# Shaping an antibody interface against a DUF5997 family protein

The target is a DUF5997 family protein from Allokutzneria, possibly a single domain of it. The binder is an antibody Fv.

Target sequence: MKSPKSQTMKPSTAAKKLEVYLEATPAEFQEGVVSREELNALQADPPQWLRDLRRDGPFPRQVLALKLGVSISGLARGGITEALTSDQVEEIKAANPDWLRRERSVQVETLKEAARLKQRKAAQDH

Starting heavy and light chains: VH: EVQLVQSGAEVKKPGESLRISCKGSGYTFKDHWIEWVRQMPGKGLEWMGDINPGNSATTYSPSFQGHVTISADKSISTAYLQWSSLKASDTAMYYCARPNQNLGGSFAYWGQGTLVTVSS VL: DIVMTQTPLSLPVTPGEPASISCKSSQSLLLSAISKNLLTWYLQKPGQSPQLLIYWASNRVSGVPDRFSGSGSGTDFTLKISRVEAEDVGVYYCQNMFTSDQTFGQGTKLEIK

Here is the predicted structure of the unmutated complex.
């Protein structure tokens, strides 16, 4: 008989896989364990709360970093320490503060270098 | 330790070209912007522009756009400020600085300054 | 283009007395989404390069004495020195950190009477 734990995950792990901010999910989601089957069902047919979180936030840090075009550490340097809503993200983008310009410029180069290294490794592995 | 070391004082005549330098050490040069600041004799600080040495992206103050060229050579950890034709009004102290993004992007590190004197 | 206006331009102070320097910007420096005012203060002592004092309007940099404090929001900012010491002489500058044109104020020269 397989252990129940081999088929379940913590709510924090499930929220990360769903790309949502755990603290904004329903209490029922936060208080239980999440099976692989439940996660797959949420992905295949997202309930309203999941659709709303993905559209409006508040967003977790990895999603914020992508939306702003900076690294996760770049968020902290810019003073972003909390989850933000879509409206707040759009406010920051529209304001285009100087630190955002600077962090984006550095992040673009970091991603180009990572892509070059990935291409070299793929070529070596063929 | 982060250090910015600038090239020495210059005495020039109007119409001459000039390039001054700022060499960074104690950090990964290509990962941090370099700022240029002018201070005319007896006057305040004026931001001139900056450069990302990693990709050579530059920003100029509207007051300096077209009057100076900012460049960098990341292979020798050096940023440059250049004039193609100096004017007497270019007489000033020129500082390079590096922001610290953990301090709100404030200019935490400054070079010692390069005095440029342009006189006939 | 943000204009930064400092007052006074010259500030003679008796040692041990407080000093107050105003900096006003032509546009708000408040990034409302994160409640941060993107303003920096520097001191340039005689014959020296500028040194960083305060970032985000009110955050003292490590090593800066606690007699220095920054306050204000939006367009109006103040640097205060609770008890001026001889080593505090020099020119104080505020700087806009909000826009890519990172303009300085004109400077306030602090002198001992």
């Amino acid at each position: 008989m397989k252990s129940p734990k081999s088929q379940t995950m913590k709510p924090s792990t499930a929220a990360k896989k769903l790309e949502v901010y755990l603290e904004a999910t329903p209490a029922e989601f936060q208080e239980g364990v999440v099976s692989r089957e439940e996660l797959n069902a949420l992905q295949a047919d997202p309930p309203q709360w999941l659709r709303d979180l993905r559209r409006d936030g508040p967003f977790p840090r990895q999603v914020l970093a992508l939306k702003l075009g900076v690294s996760i550490s770049g968020l902290a340097r810019g003073g972003i320490t909390e989850a933000l809503t879509s409206d707040q993200v759009e406010e920051i983008k529209a304001a285009n503060p100087d630190w955002l310009r600077r962090e984006r410029s550095v992040q673009v180069e970091t991603l180009k270098e990572a892509a070059r290294l990935k291409q070299r490794k793929a070529a070596q592995d063929h | 330790e982060v250090q910015l070391v600038q090239s020495g004082a210059e005495v020039k005549k109007p119409g001459e070209s000039l390039r001054i330098s700022c060499k960074g050490s104690g950090y990964t040069f290509k990962d941090h912007w370099i700022e240029w600041v002018r201070q005319m004799p007896g006057k305040g600080l004026e931001w001139m522009g900056d450069i990302n040495p990693g990709n050579s992206a530059t920003t100029y103050s509207p007051s300096f756009q077209g009057h100076v060229t900012i460049s960098a050579d990341k292979s020798i950890s050096t940023a440059y400020l250049q004039w193609s034709s100096l004017k007497a009004s270019d007489t000033a102290m020129y500082y390079c600085a590096r922001p610290n993004q953990n301090l709100g992007g404030s200019f935490a590190y400054w070079g010692q300054g390069t005095l440029v004197t342009v006189s006939s | 283009d943000i204009v930064m206006t400092q007052t006074p331009l010259s500030l003679p102070v008796t040692p041990g007395e407080p000093a107050s320097i105003s900096c006003k910007s032509s546009q708000s420096l408040l990034l409302s989404a994160i409640s941060k005012n993107l303003l920096t203060w520097y001191l340039q002592k005689p014959g020296q390069s500028p040194q960083l004092l305060i970032y985000w309007a009110s955050n003292r940099v490590s090593g800066v004495p606690d007699r220095f404090s920054g306050s204000g929001s939006g367009t109006d900012f103040t640097l205060k020195i609770s008890r001026v010491e001889a080593e505090d002489v020099g020119v104080y500058y505020c700087q806009n950190m909000f826009t890519s044109d990172q303009t300085f104020g004109q400077g306030t020269k602090l002198e001992i009477k």

The site is mostly helical, with some loop, and spans parts of R77 to E109. Numbering is sequential along each chain, rather than by an antibody scheme. Binder residues are marked heavy or light, and unmarked residues are the target's. All complexes and binding outcomes here are computed, not measured. Each trial modifies the parent sequence, meaning the best design so far.

## Trial 1: light F98Q

For light F98Q, predicted binding is lower. The phenylalanine rests against A95 and shares a backbone hydrogen bond with D98, whereas the glutamine variant yields no reliable complex. Glutamine keeps the same backbone groups, so the ring probably matters. The parent sequence stays.

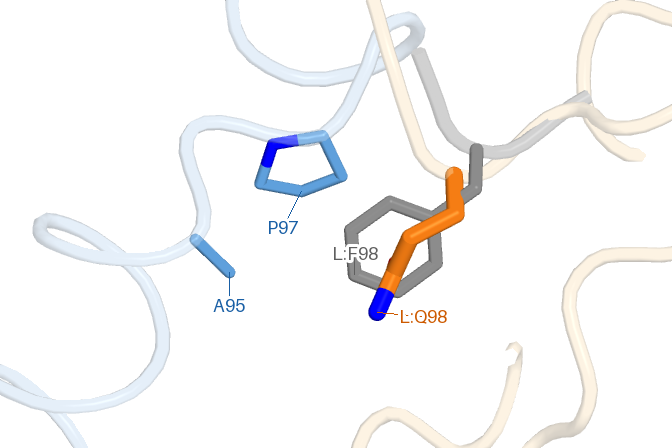
Light F98Q near A95 and P97, with the old side chain gray, the new one orange and target residues blue. In every panel, a dashed line is a polar contact in that particular model; some don't hold up in repeat predictions, and the text doesn't count them.

## Trial 2: heavy N52L and N55S

On this prediction, heavy N52L and N55S would make binding stronger. Both asparagines give up hydrogen bonds to S105. The leucine lies against S105 and V106, the serine keeps contact with E109, and the light chain gains contacts with I80, L84 and W99. Nonpolar packing may suit V106, though neither substitution is tested alone. Both carry forward.

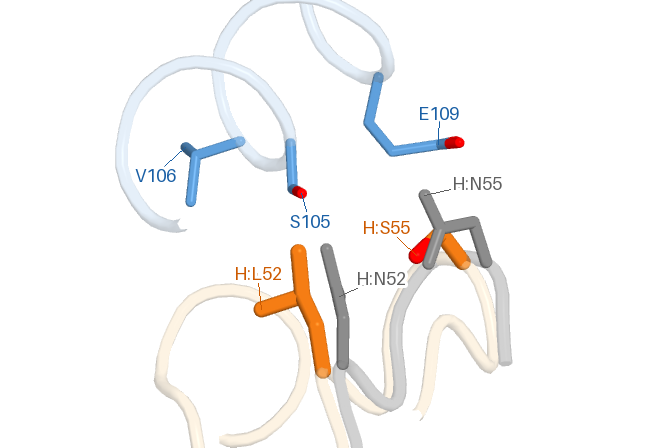
Heavy N52L and N55S beside S105, V106 and E109.

## Trial 3: heavy W33F

When it comes to heavy W33F, modelled binding gets better. The smaller ring still meets R102 and S105 but loses tryptophan's hydrogen bond to the R102 backbone, so the contacts do not explain the gain. The substitution is kept.

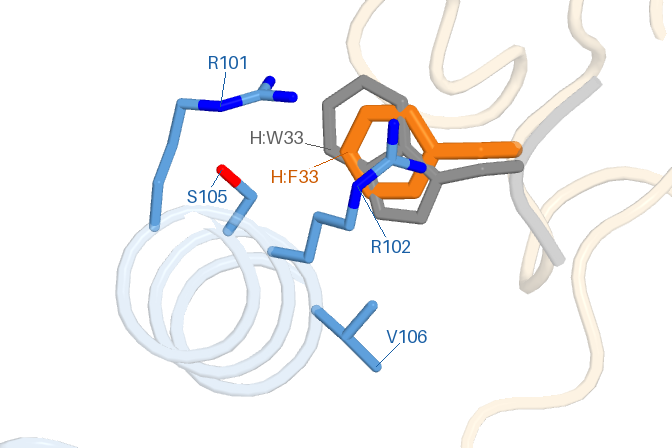
Heavy W33F with R101, R102, S105 and V106.

## Trial 4: heavy F33Q and Q101W

With heavy F33Q and Q101W in place, predicted binding is far weaker than for the parent sequence. The pair removes the ring against R102 and S105 and adds bulk where glutamine meets R77. No dependable binding arrangement emerges, and either change could be responsible. Both are dropped.

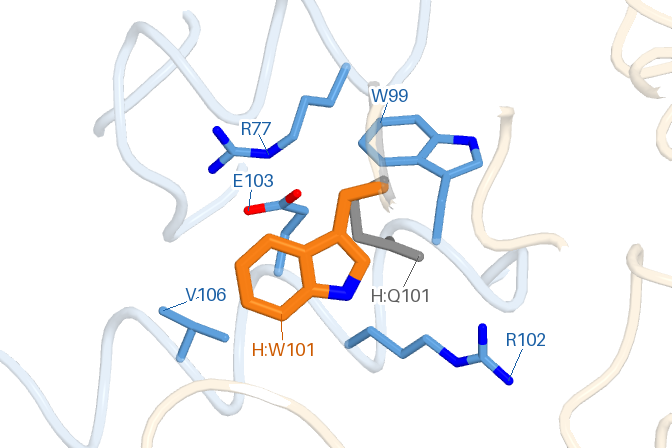
Heavy Q101W with R77, W99, R102, E103 and V106.

## Trial 5: light S32F and L38F

For light S32F and L38F, computed binding is about steady. Light F32 hydrogen-bonds to E91 through the backbone, where serine only grazes it. Light F38 brushes G78 and W99, as leucine does P97 and W99, while light L31 loses W99. The rings seem to find little to cover, and neither is kept.

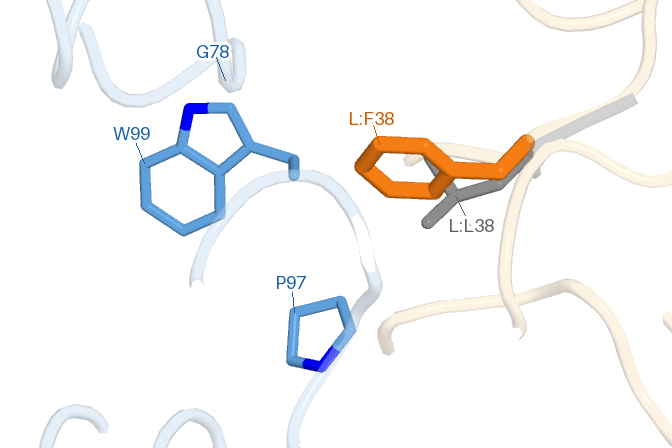
Light L38F near G78, P97 and W99.

## Trial 6: heavy G105Y and light S32K

On this prediction, heavy G105Y and light S32K would strengthen binding. The glycine has no lasting contact, but tyrosine sits against W99, R102 and E103 and hydrogen-bonds to E103. A broad ring can cover both tryptophan and the nonpolar stems of charged side chains. The lysine, like serine, merely skims E91, making tyrosine the likelier contributor, although contacts also shift elsewhere. Both join the parent sequence.

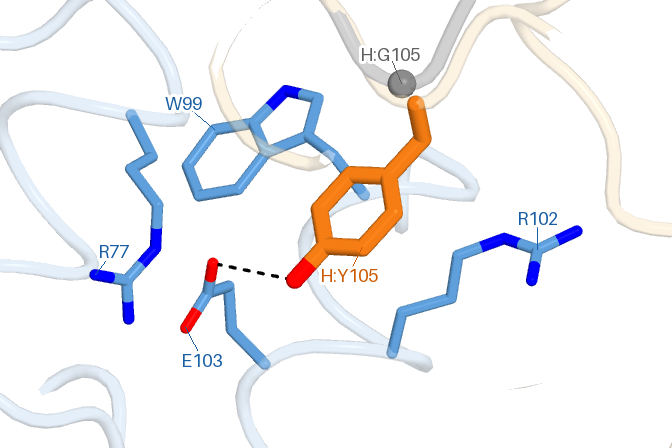
Heavy G105Y among R77, W99, R102 and E103.

## Trial 7: heavy S55R and T59D

With heavy S55R and T59D, expected binding stays about where it was. The arginine keeps serine's E109 contact, reaches V108 and hydrogen-bonds to S105. The aspartate turns threonine's hydrogen bond with R101 into a salt bridge, while light Q102 loses its bond to D98. The cost of stripping water from charged groups may offset the gains. Neither is retained.

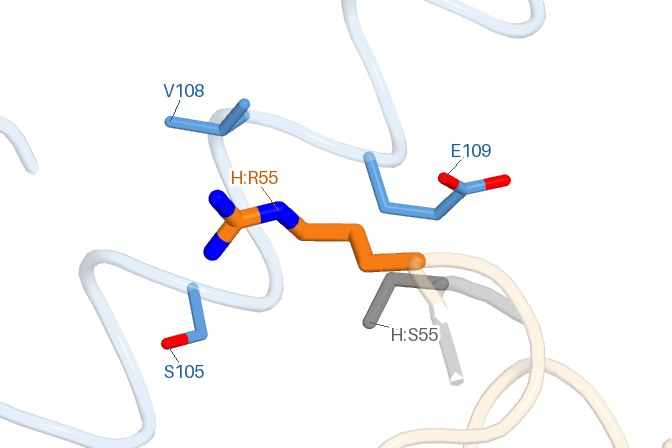
Heavy S55R alongside S105, V108 and E109.

## Trial 8: heavy Q101S and Y105R

With heavy Q101S and Y105R in place, modelled binding is much weaker than for the parent sequence. The variant has no credible docked position. Serine shortens the side chain that meets R77, and arginine replaces the ring on W99, R102 and E103. Repulsion from R102 is one possible cause. Both are discarded.

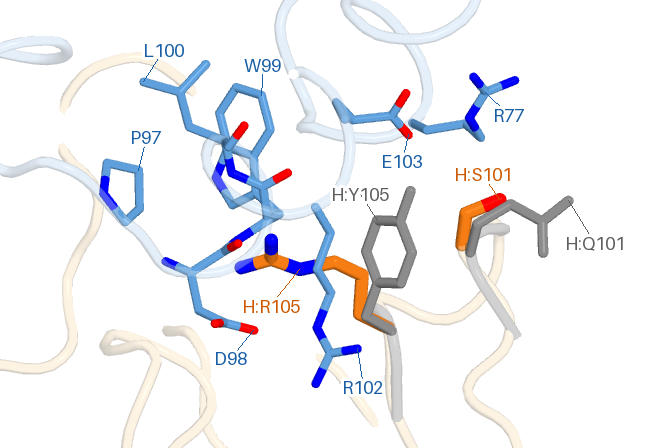
Heavy Y105R and Q101S, overlaid on the parent complex, with R77, W99, R102, E103 and neighbors.

## Trial 9: heavy S55N and Y105V

For heavy S55N and Y105V, predicted binding is lower. The asparagine adds a hydrogen bond to E109. The valine still touches W99 and R102 but loses E103 entirely, and the R77 contact passes from heavy Q101 to heavy N102. Valine's shorter reach plausibly outweighs the added bond. The parent sequence stands.

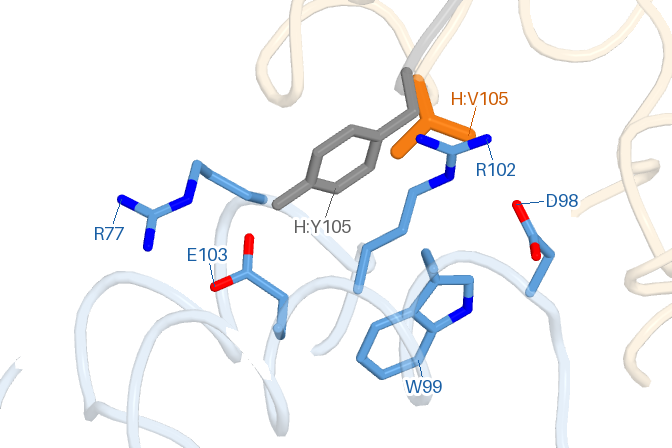
Heavy Y105V with R77, D98, W99, R102 and E103.

## Trial 10: heavy Y105F and light S100E

On this prediction, heavy Y105F and light S100E would make little difference to binding. Phenylalanine covers W99, R102 and E103 without tyrosine's hydrogen bond. Glutamate forms a salt bridge with R101, which serine hardly reaches. Either the hydroxyl is dispensable or the bridge compensates for it. Neither substitution carries forward.

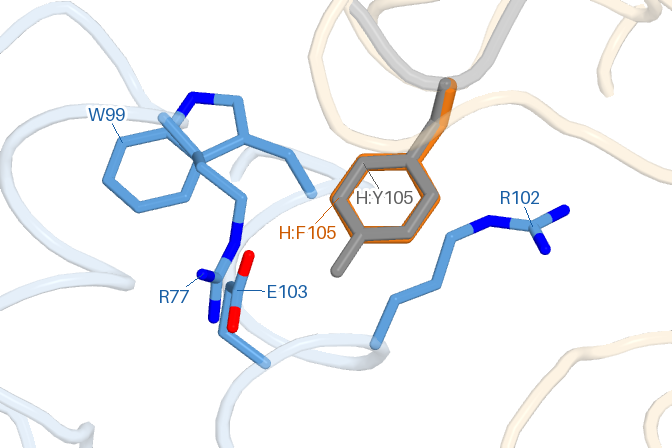
Heavy Y105F among R77, W99, R102 and E103.

## Trial 11: heavy Y105S and light I34D

When it comes to heavy Y105S and light I34D, computed binding gets much worse. The serine meets only D98, abandoning W99, R102 and E103. The aspartate loses isoleucine's hold on G79 and I80, and light W56 leaves G78. Small polar groups appear to be poor replacements for this packing, though their separate effects are unknown. Both are dropped.

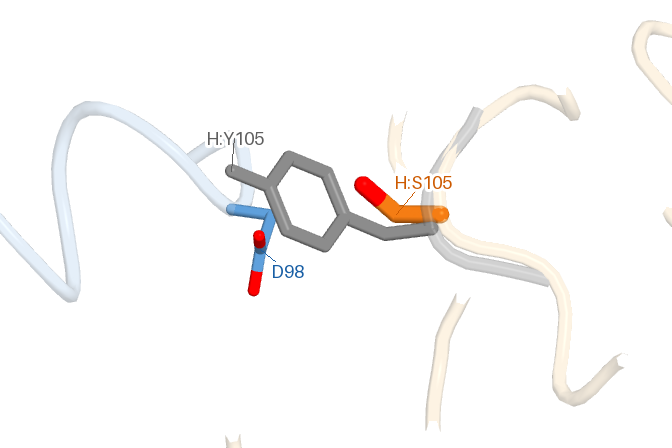
Heavy Y105S near D98, with the parent binder overlaid on the variant's complex.

## Trial 12: heavy Q101P and light A33V

With heavy Q101P and light A33V in place, predicted binding is stronger than for the parent sequence. Alanine touches I92 and makes a backbone hydrogen bond to E91, whereas valine nestles against L84, Q88, E91 and I92. Proline loosens glutamine's R77 contact and just brushes E103. Fuller nonpolar packing may help, as may a stiffer heavy-chain loop. Both are kept.

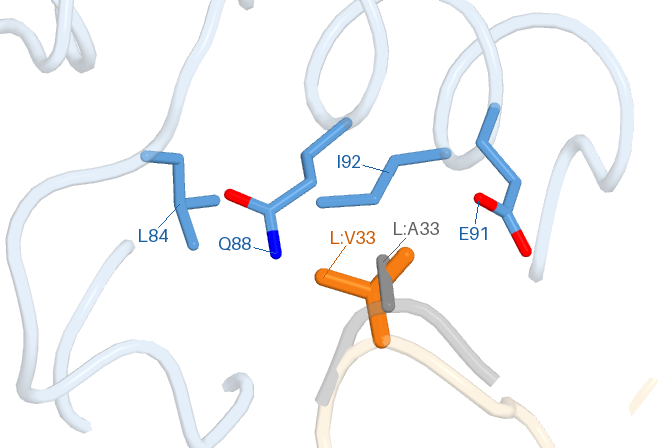
Light A33V beside L84, Q88, E91 and I92.

## Trial 13: heavy E35W

For heavy E35W, expected binding is lower. Glutamate forms a salt bridge with R102, which tryptophan scarcely touches. Heavy Y105 also loses R102, although it gains R77. This single substitution suggests that R102 needs its acidic partner, though tryptophan's bulk may contribute too. The glutamate stays.

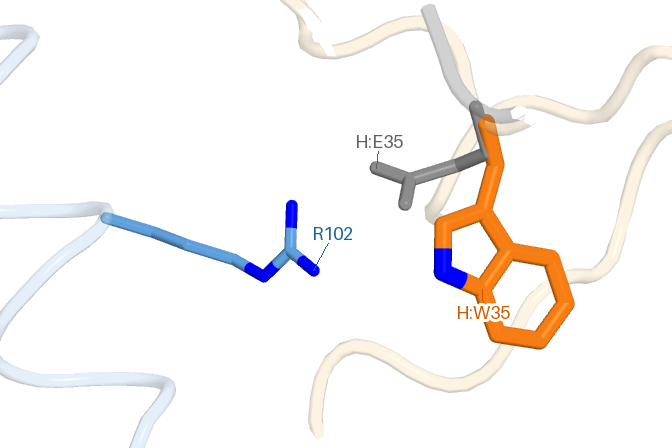
Heavy E35W next to R102.

## Trial 14: heavy F33L and Y105I

On this prediction, heavy F33L and Y105I would make binding far weaker. Both rings that flank R102 become branched aliphatic groups, and no convincing complex results. Hydrophobicity alone seems insufficient at one or both positions. Neither substitution is kept.

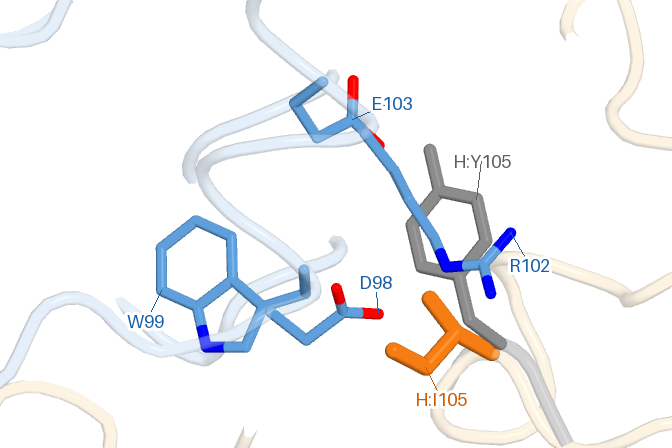
Heavy Y105I, overlaid on the parent complex, with D98, W99, R102 and E103.

## The final design and what the target wants

The best design comes from trial 12 and carries heavy W33F, N52L, N55S, Q101P and G105Y with light S32K and A33V. Its interface is confidently modelled, and its predicted binding is far stronger than at the start.

Final sequences: VH: EVQLVQSGAEVKKPGESLRISCKGSGYTFKDHFIEWVRQMPGKGLEWMGDILPGSSATTYSPSFQGHVTISADKSISTAYLQWSSLKASDTAMYYCARPNPNLGYSFAYWGQGTLVTVSS VL: DIVMTQTPLSLPVTPGEPASISCKSSQSLLLKVISKNLLTWYLQKPGQSPQLLIYWASNRVSGVPDRFSGSGSGTDFTLKISRVEAEDVGVYYCQNMFTSDQTFGQGTKLEIK

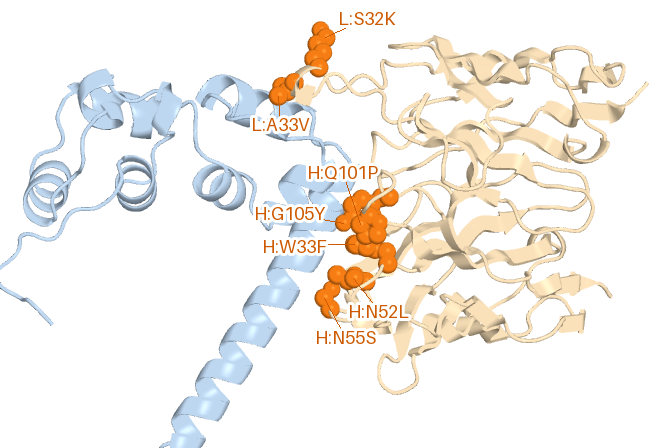
The final complex, with the target pale blue, the binder pale orange and substituted side chains as orange spheres.

The predictions favor surrounding R102 with acids and aromatic rings. Heavy E35 pairs with it, and heavy D50, never varied, bridges both R101 and R102. Phenylalanine suits heavy 33, while tyrosine, or perhaps phenylalanine, at heavy 105 also covers W99 and E103.

Elsewhere they favor nonpolar packing: light F98 on A95 and P97, light V33 by L84 and I92, light I34 on G79 and I80, and heavy L52 on V106. Apart from light F98, these preferences come from paired substitutions and are less certain.

The models argue against trading heavy E35 for bulk or making light 98 polar. Every variant lacking a ring at heavy 33, or replacing heavy Y105 with a nonaromatic residue, also fares worse, though always with a second change. Variants with extra salt bridges to R101 bring no clear predicted gain.